# Fitting a minibinder to a bacterial heme-binding protein

Let's begin with a tryptophan, the only one in our target sequence. It sat in a helix at the binding site, among exposed hydrophobic side chains and a scattering of charges. The target was a heme-binding protein from Alphaproteobacteria, possibly just one domain of it.

The target sequence: MSTPLIIETHSLSLEAAKAIADRAIAKAQEMNVNIHVHVTDYTGEILVYQRMPGAPLPARDIAEKKAYTAANYKVATDIWAAKLAKKPNVAQGLSHHPKIILIGGGVPIIIEDKLVGAIGIAGAQEEQDIQIANHALAALK

The starting binder, 92 residues long: DFDFLDASKDGKLSMDELKFVFTLRFISYIQYYFFFEGEFDIDIDEFLDEFWEHTKKNLKLYELSEEEEEELEEWFYKRGRELLEEYLAANQ

In silico complex, binder last:
């Protein structure tokens, strides 16, 4: 059997990324909070970014790191943070990475068992960020 | 075709939407585990309990009735076990 020279990857379409971001913004508006939303491809590279005026500007980078972390580690950032609470040396080491963040609100996007992207939400309380992300991803159903 | 689901006029997710989202979150958690933890012997009940305990914290903002939460829990322990066992069988 020959070793493959190339691999296939799958990425979220721009249209899907826009729909997911719009749904996140609509949910944040309903909750009366202001957020940053990043929807990325499977590598964590941005496909869509939207900012509500009034969202704290530092949350822009936080939302980006949540999406990047979720895409590259294939795990919701709230789950990963809870898991790593039992491994504080690992959590501390990872926190020095400029693009990794262990705060809930990042969720990978899986379609047909394939990682295709991620969403990152920041600007509200952590639990609200998580709820907004989950609500946005329900659009894929 | 991406439609915003009309789960409710107040923006709540339906039970089917919740099951869909938490299925995605659980599948990614299984993939994460094998990517980083390797091929360990897994105590299936502990694995499911860990994920479900965390999921209950996320559910607090959904204002589910006791009956709805029980339905979601029963669904998860049945469906989550099936998913995990299928993954374990496929990766032996």
């Amino acid at each position: 059997m020959s070793t493959p020279l190339i691999i296939e990857t799958h990425s979220l379409s721009l249209e899907a990324a826009k729909a997911i971001a719009d749904r996140a913004i609509a949910k944040a508006q309903e909750m009366n909070v202001n957020i940053h939303v990043h929807v990325t491809d499977y590598t964590g590279e941005i496909l869509v970014y939207q900012r509500m005026p009034g969202a704290p500007l530092p949350a822009r980078d936080i939302a980006e790191k949540k999406a990047y972390t979720a895409a590259n580690y294939k795990v919701a950032t709230d789950i990963w943070a809870a898991k790593l609470a039992k491994k504080p040396n690992v959590a501390q080491g990872l926190s020095h990475h400029p693009k990794i963040i262990l705060i809930g609100g990042g969720v990978p996007i899986i379609i047909e068992d394939k990682l295709v992207g991620a969403i990152g939400i920041a600007g509200a309380q952590e639990e609200q960020d998580i709820q907004i992300a989950n609500h946005a991803l329900a659009a894929l159903k | 075709d991406f439609d915003f689901l009309d789960a409710s006029k107040d923006g709540k997710l339906s039970m089917d939407e919740l099951k869909f989202v938490f299925t995605l979150r659980f599948i990614s958690y299984i993939q994460y585990y094998f990517f980083f933890e390797g091929e360990f012997d897994i105590d299936i009940d502990e694995f499911l309990d860990e994920f479900w305990e965390h999921t209950k914290k996320n559910l607090k903002l959904y204002e589910l009735s006791e009956e709805e939460e029980e339905e979601l829990e029963e669904w998860f322990y049945k469906r989550g076990r099936e998913l995990l066992e299928e993954y374990l069988a496929a990766n032996q």

Every structure and binding effect you'll hear about was predicted by computation, and none was measured.

That tryptophan was the target's Trp80, and the binder's Tyr32 lay against it. The binder met the target with two helices and an N-terminal loop. A script chose the changes, always in the binder, and each candidate was built on the running best and compared with it.

## Asp3 to Glu, Glu37 to Lys, Leu61 to Lys

On this prediction, Asp3 to Glu, Glu37 to Lys and Leu61 to Lys together made binding far weaker. No reliable pose emerged, so we have only the old contacts to reason from. Loop residue Asp3 had just grazed the target. Glu37, in the first helix, had formed a salt bridge with the target's Lys87, and Leu61, in the second, had rested on its Glu127 and Gln131. Charge repulsion or lost packing could have been responsible. The starting design stayed.

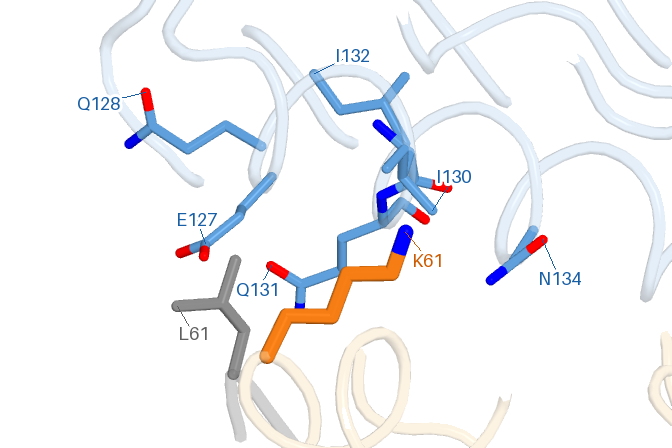
Leu61 to Lys, laid onto the earlier pose near the target's Glu127, Ile130 and Gln131, with the old side chain gray, the new one orange and target residues blue. These views use one predicted model apiece and draw its polar contacts as dashes; the text goes by what most predictions agree on, which may be fewer bonds.

## Asn58 to Met

For Asn58 to Met, the predicted affinity improved. This second-helix position gave up a hydrogen bond to the target's Asp78 and packed against its Ile130 instead. An exposed hydrogen bond competes with water, so covering a hydrophobic side chain was plausibly the better bargain. This candidate became the running best.

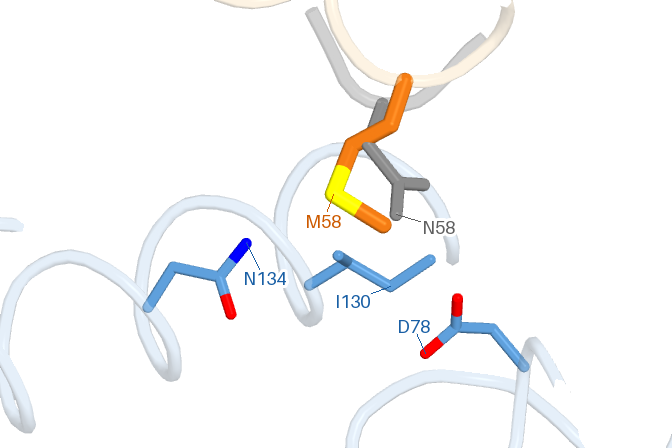
Asn58 to Met, with the target's Asp78, Ile130 and Asn134.

## Glu37 to Leu, Phe51 to His

Next came Glu37 to Leu with Phe51 to His. Modelled binding was greatly diminished, and no trustworthy pose was found. Leucine could not form the salt bridge to the target's Lys87, and histidine was a more polar replacement for the second-helix ring that had covered its Ile79. Either could have mattered, and neither was kept.

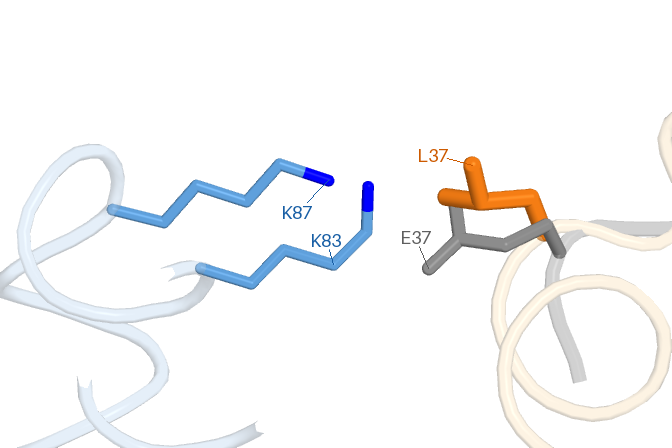
Glu37 to Leu, laid onto the earlier pose beside the target's Lys83 and Lys87.

## Leu13 to Ala

If you changed Leu13 to Ala, predicted binding went sharply down. From the binder's loop, leucine had packed against the target's His135, whereas alanine made no lasting contact. That packing, or the way leucine supported the loop, apparently mattered in this setting. Leucine stayed.

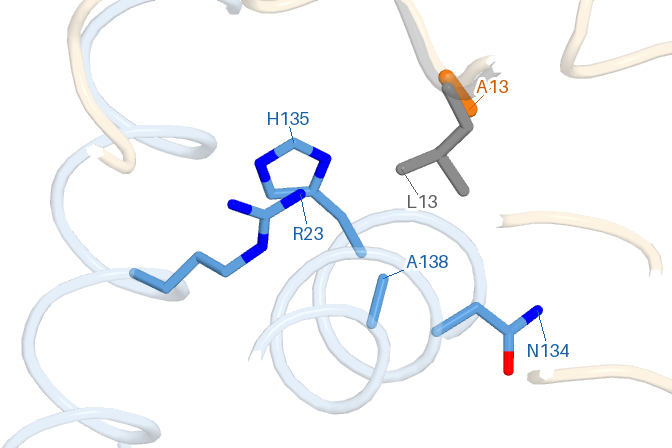
Leu13 to Ala, near the target's Arg23, Asn134, His135 and Ala138.

## Phe4 to Met

Next to the running best, the Phe4 to Met variant was predicted to bind about equally well. In the loop, phenylalanine had only brushed the target around Arg23, and methionine made no stable contact. There was presumably little to lose, and the change was not adopted.

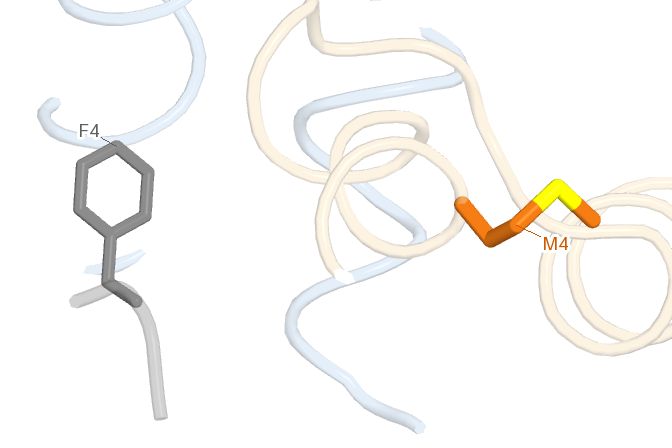
Phe4 to Met, with the old binder laid onto the new pose and no target residue close enough to draw.

## Leu13 to Gly, Leu24 to Gln, Tyr32 to Gln

Making Leu13 to Gly, Leu24 to Gln and Tyr32 to Gln left predicted binding much the same. Glycine lost the contact with the target's His135. In the first helix, Gln24 still packed on the target's Ile110, hydrogen-bonded to its backbone and reached Leu137. Gln32 traded a hydrogen bond to the target's Trp80 for one to the backbone of Tyr73.

Remember how costly alanine at position 13 had been. Perhaps the new bonds compensated, or glycine let the loop settle differently, but the leucine was evidently dispensable in this combination. The running best was unchanged.

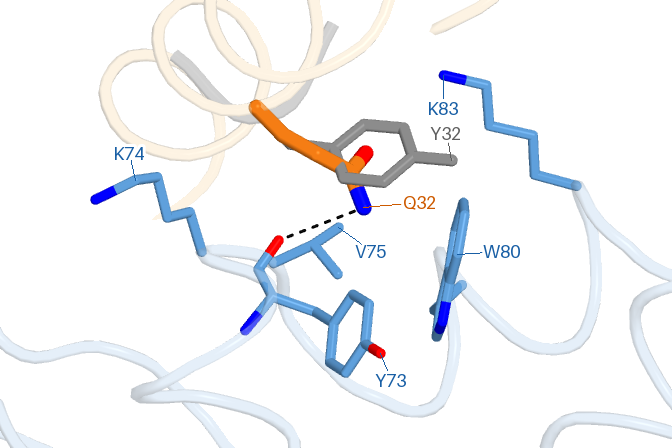
Tyr32 to Gln, among the target's Tyr73, Lys74, Val75, Trp80 and Lys83.

## Leu24 to Phe, Phe51 to Thr

With Leu24 to Phe and Phe51 to Thr, computed affinity was badly compromised. Phe24 kept the target's Ile110 and added Leu137, but little Thr51 lost its hold on Ile79. Uncovering that isoleucine seemed the likelier cause, although a rigid ring at position 24 might also have fitted poorly. Both changes were dropped.

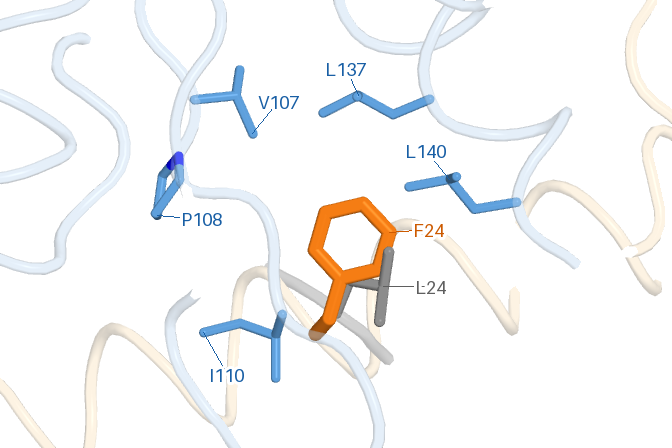
Leu24 to Phe, with the target's Pro108, Ile110, Leu137 and Leu140.

## Leu5 to Glu, His54 to Tyr

Here the changes were Leu5 to Glu and His54 to Tyr, and predicted binding was enhanced. Loop position 5 had no regular contact before or after. In the second helix, histidine had hydrogen-bonded to the target's Asp78 and packed on Asp78 and Ile79. Tyrosine instead lay across Ile79, Ala82 and Lys83, a surface suited to a broad ring. Meanwhile, the binder's Glu37 switched its salt bridge from the target's Lys87 to Lys83.

I'd suspect the tyrosine, though it was never tested alone. Both changes entered the running best.

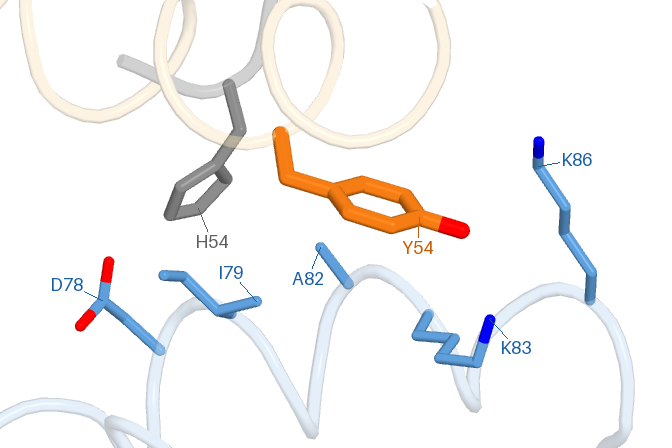
His54 to Tyr, with the target's Asp78, Ile79, Ala82 and Lys83.

## Gly11 to Ala, Phe35 to Met

If you made Gly11 to Ala and Phe35 to Met, modelled binding more or less stayed put. Loop residue Ala11 made a backbone hydrogen bond to the target's Glu30, which glycine had only skimmed in the running best. In the first helix, Met35 leaned on the target's Lys74 as phenylalanine had, suggesting that either could cover the lysine's hydrocarbon stem. Neither change was carried forward.

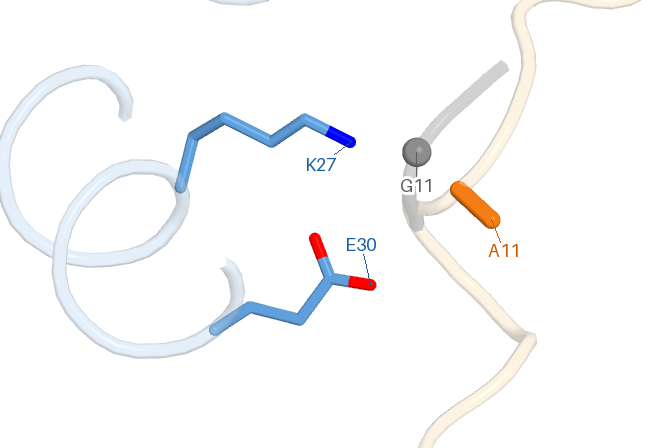
Gly11 to Ala, beside the target's Lys27 and Glu30.

## Leu13 to Ile, Val21 to Leu, Leu61 to Ile

Against the running best, the variant with Leu13 to Ile, Val21 to Leu and Leu61 to Ile was predicted to bind far worse. Ile13 lost the target's His135. Ile61 kept its packing but lost the backbone hydrogen bond to the target's Gln131. Leu21, in the first helix, added the target's Leu137 to its contacts, while the binder's Arg25 lost its hydrogen bond to Asn134. These conservative swaps may have disturbed a close fit, and all were discarded.

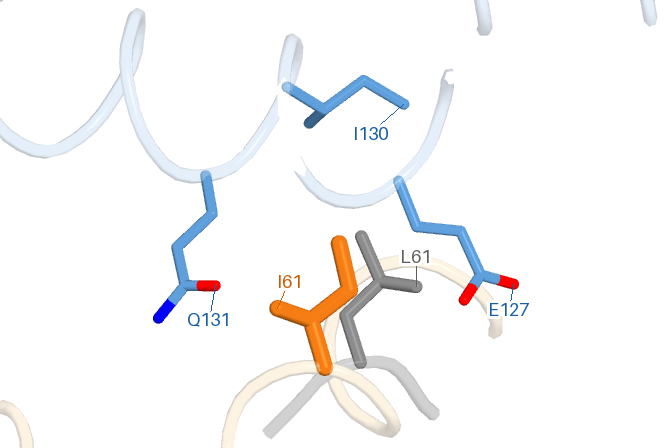
Leu61 to Ile, against the target's Glu127, Ile130 and Gln131.

## Asp10 to Lys

On this prediction, Asp10 to Lys made no real difference to binding. The loop aspartate had hardly met the target's Glu30, and lysine packed against it. You might expect opposite charges to help, but no salt bridge appeared, and water may have screened the attraction. Aspartate remained.

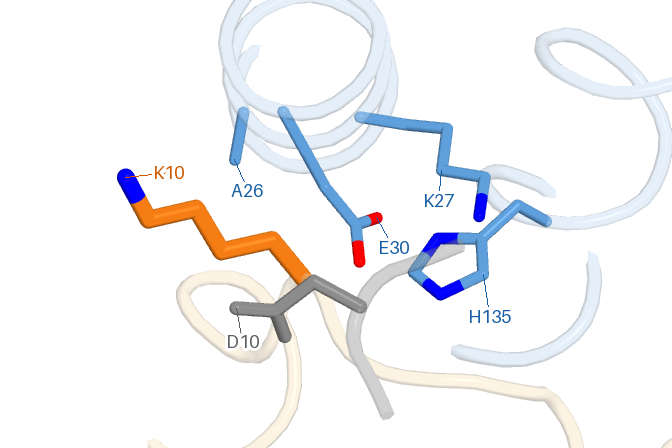
Asp10 to Lys, with the old binder laid onto the new pose near the target's Lys27, Glu30 and His135.

## Gln31 to Trp

For Gln31 to Trp, computed affinity was essentially unaltered. From the first helix, glutamine had hydrogen-bonded to the backbone of the target's Asp113. Tryptophan spread over Lys74, Ile110, Asp113, Lys114 and Leu115, while the binder's Ser28 lost its packing on Ile110. Gains and losses may have cancelled, and the change was left behind.

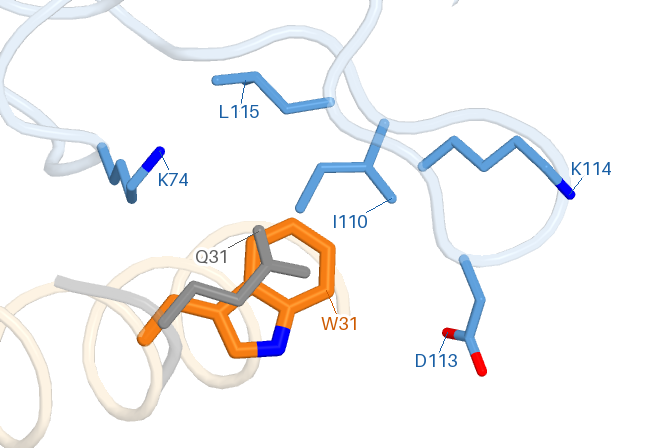
Gln31 to Trp, with the target's Lys74, Ile110, Asp113, Lys114 and Leu115.

## Arg25 to Gln, Phe51 to Ala

Now take Arg25 to Gln with Phe51 to Ala. Predicted binding was severely diminished. From the first helix, arginine had formed a salt bridge with the target's Asp78, hydrogen-bonded to Asn134 and packed on Ile79. The shorter, neutral glutamine scarcely reached Ile79, Ala51 lost it, and the whole pose shifted. Two neighboring supports had probably gone at once, and the running best stood.

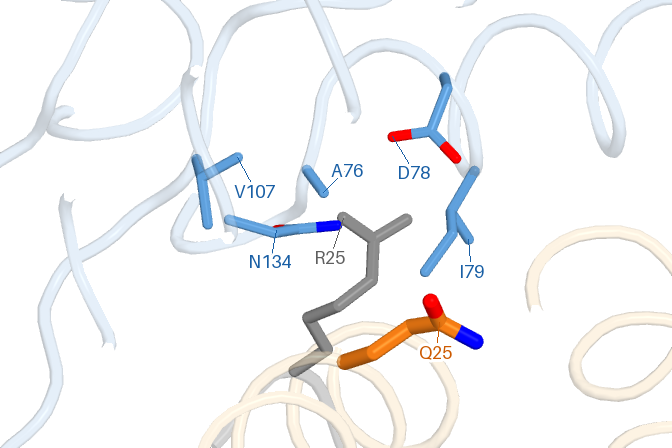
Arg25 to Gln, near the target's Asp78, Ile79 and Asn134.

## Tyr32 to Met

If you changed Tyr32 to Met, expected binding held roughly level. Methionine packed on the same target residues, Tyr73, Lys74, Val75, Trp80 and Lys83, without the hydrogen bond to Trp80. The salt bridge from the binder's Glu37 also disappeared. As with glutamine earlier, filling the space seemed to matter more than having a ring. Tyrosine was retained.

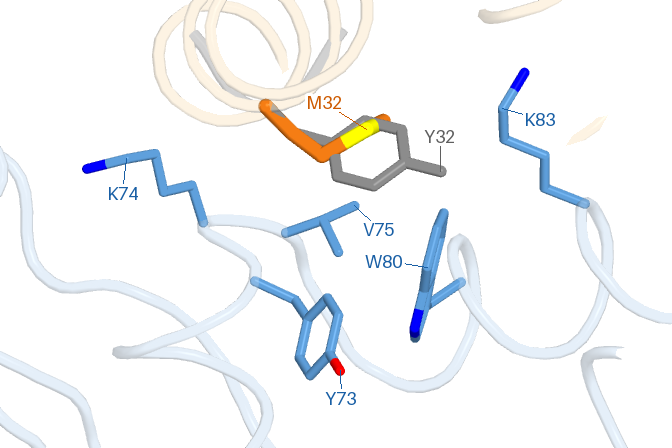
Tyr32 to Met, among the target's Tyr73, Lys74, Val75, Trp80 and Lys83.

## Phe20 to Met, Val21 to Ala, Leu24 to Gln

Beside the running best, the variant with Phe20 to Met, Val21 to Ala and Leu24 to Gln was predicted to bind worse. All lay in the first helix. Met20 kept the target's Ala138 but lost Leu140 and Lys141, and Ala21 kept Asn134 but lost Ala138. Gln24 again bonded to the backbone of the target's Ile110. Since that glutamine had been tolerated in another combination, thinner packing at 20 and 21 was the likelier explanation. None was kept.

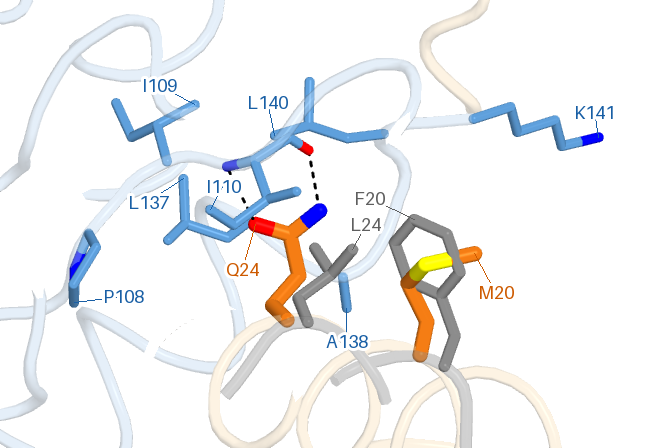
Phe20 to Met and Leu24 to Gln, with the target's Ile110, Leu137, Ala138, Leu140 and Lys141.

## Asp10 to Asn, Glu17 to Val, Tyr62 to Met

Together, Asp10 to Asn, Glu17 to Val and Tyr62 to Met made predicted binding weaker. Asn10 remained at the fringe. First-helix position 17 moved its packing from the target's Ala138 to Lys141. In the second helix, methionine could not replace the hydrogen bond from Tyr62 to the target's Asn134. That loss may have contributed, though several other packing contacts loosened too. The candidate was set aside.

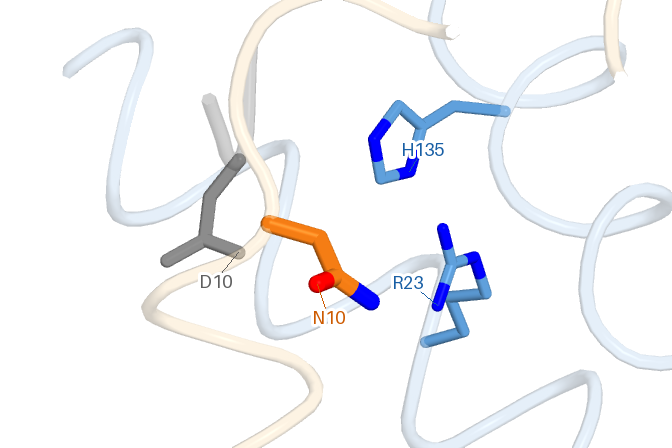
Asp10 to Asn, with the old binder laid onto the new pose near the target's Arg23 and His135.

## Tyr29 to Phe, Tyr62 to Arg

With Tyr29 to Phe and Tyr62 to Arg, modelled affinity was heavily compromised. In the first helix, Phe29 still covered the target's Ile79 but lacked the hydroxyl that had bonded to Lys83. Arg62 lost the bond to the target's Asn134 and found no other partner. The pose moved, and the binder's Leu24 and Ser28 came off the target's Ile110. One or both hydroxyls may have helped position the helices, and both tyrosines stayed.

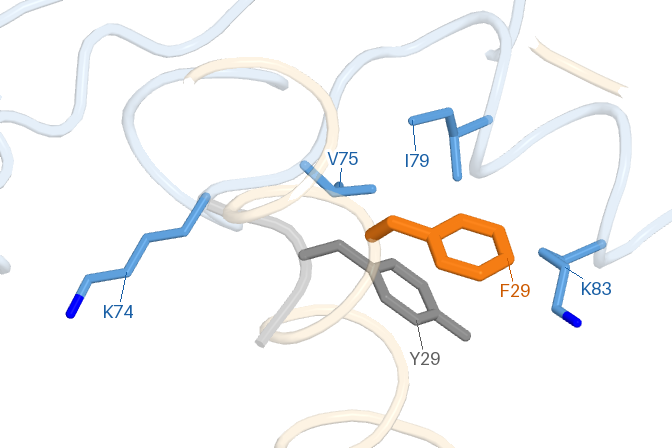
Tyr29 to Phe, with the target's Lys74, Val75, Ile79 and Lys83.

## Lys9 to Glu

Consider Lys9 to Glu. Predicted binding was practically unaffected. Neither side chain made lasting contact from this loop position, which probably explains why reversing the charge mattered so little. Lysine stayed.

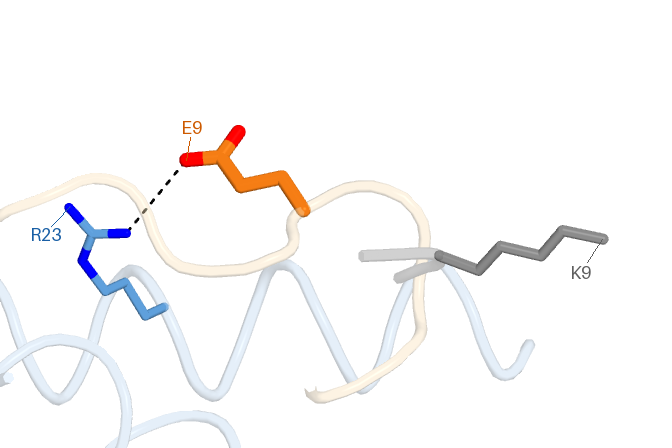
Lys9 to Glu, with the old binder laid onto the new pose near the target's Arg23.

## Phe4 to Met, Ala7 to Asp, Leu24 to Met

If you made Phe4 to Met, Ala7 to Asp and Leu24 to Met, predicted binding went up. Loop positions 4 and 7 had no consistent contact before or after. Where leucine had packed only on the target's Ile110, Met24 also reached Ile109 and Leu137.

Phenylalanine and glutamine had reached Leu137 too, so that contact alone guaranteed nothing, but a flexible, nonpolar chain may have fitted the patch better. Phe4 to Met had been neutral earlier, which pointed toward Met24 without excluding Asp7. All three changes were kept.

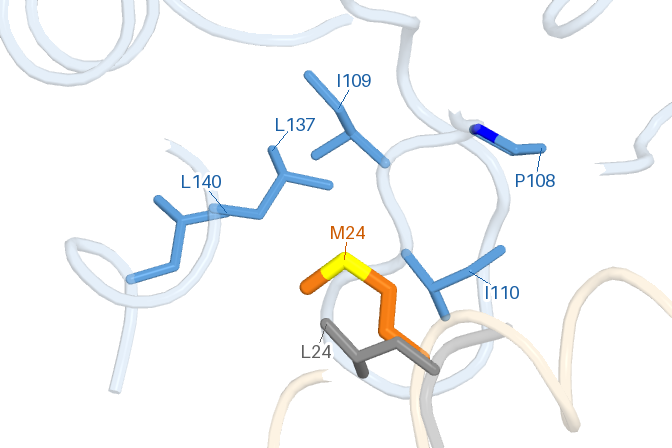
Leu24 to Met, with the target's Ile109, Ile110 and Leu137.

## What this target wants from a binder

That last candidate was the best overall, with a confidently modelled interface and far better predicted binding than the start. It carried Phe4 to Met, Leu5 to Glu, Ala7 to Asp, Leu24 to Met, His54 to Tyr and Asn58 to Met.

Its sequence: DFDMEDDSKDGKLSMDELKFVFTMRFISYIQYYFFFEGEFDIDIDEFLDEFWEYTKKMLKLYELSEEEEEELEEWFYKRGRELLEEYLAANQ

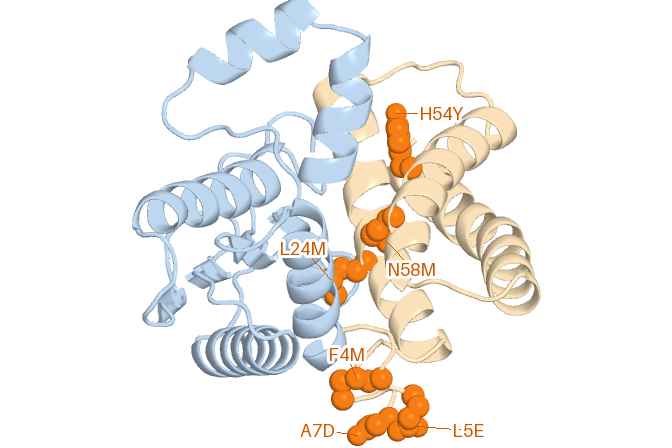
The whole final complex, with the target pale blue, the binder pale orange and side chains that differ from the start as orange spheres.

So what should you take home? The predictions favored covering the target's exposed hydrophobic side chains. The clearest case was methionine at binder position 58, against Ile130. They also favored aromatic rings at 29, 51 and 54 around the target's Ile79, methionine at 24 on Ile109, Ile110 and Leu137, and Phe20 and Val21 over Ala138.

Among the binder's polar contacts, they favored keeping Arg25 on the target's Asp78 and Asn134, Tyr62 on Asn134 and Tyr29 on Lys83, with an acidic residue at 37 near the target's lysines. Leucine remained the safest choice at binder positions 13 and 61. Much of this evidence came from grouped changes, so hold the individual assignments loosely.

The predictions argued against alanine at 13, smaller or more polar residues at 51, and thinning the packing at 20 and 21. They offered no reward for reversing charges at 9 or 10, or for extra bulk at 31. And at position 32, facing the tryptophan we began with, tyrosine, methionine or, in combination, glutamine all served, each staying packed against it.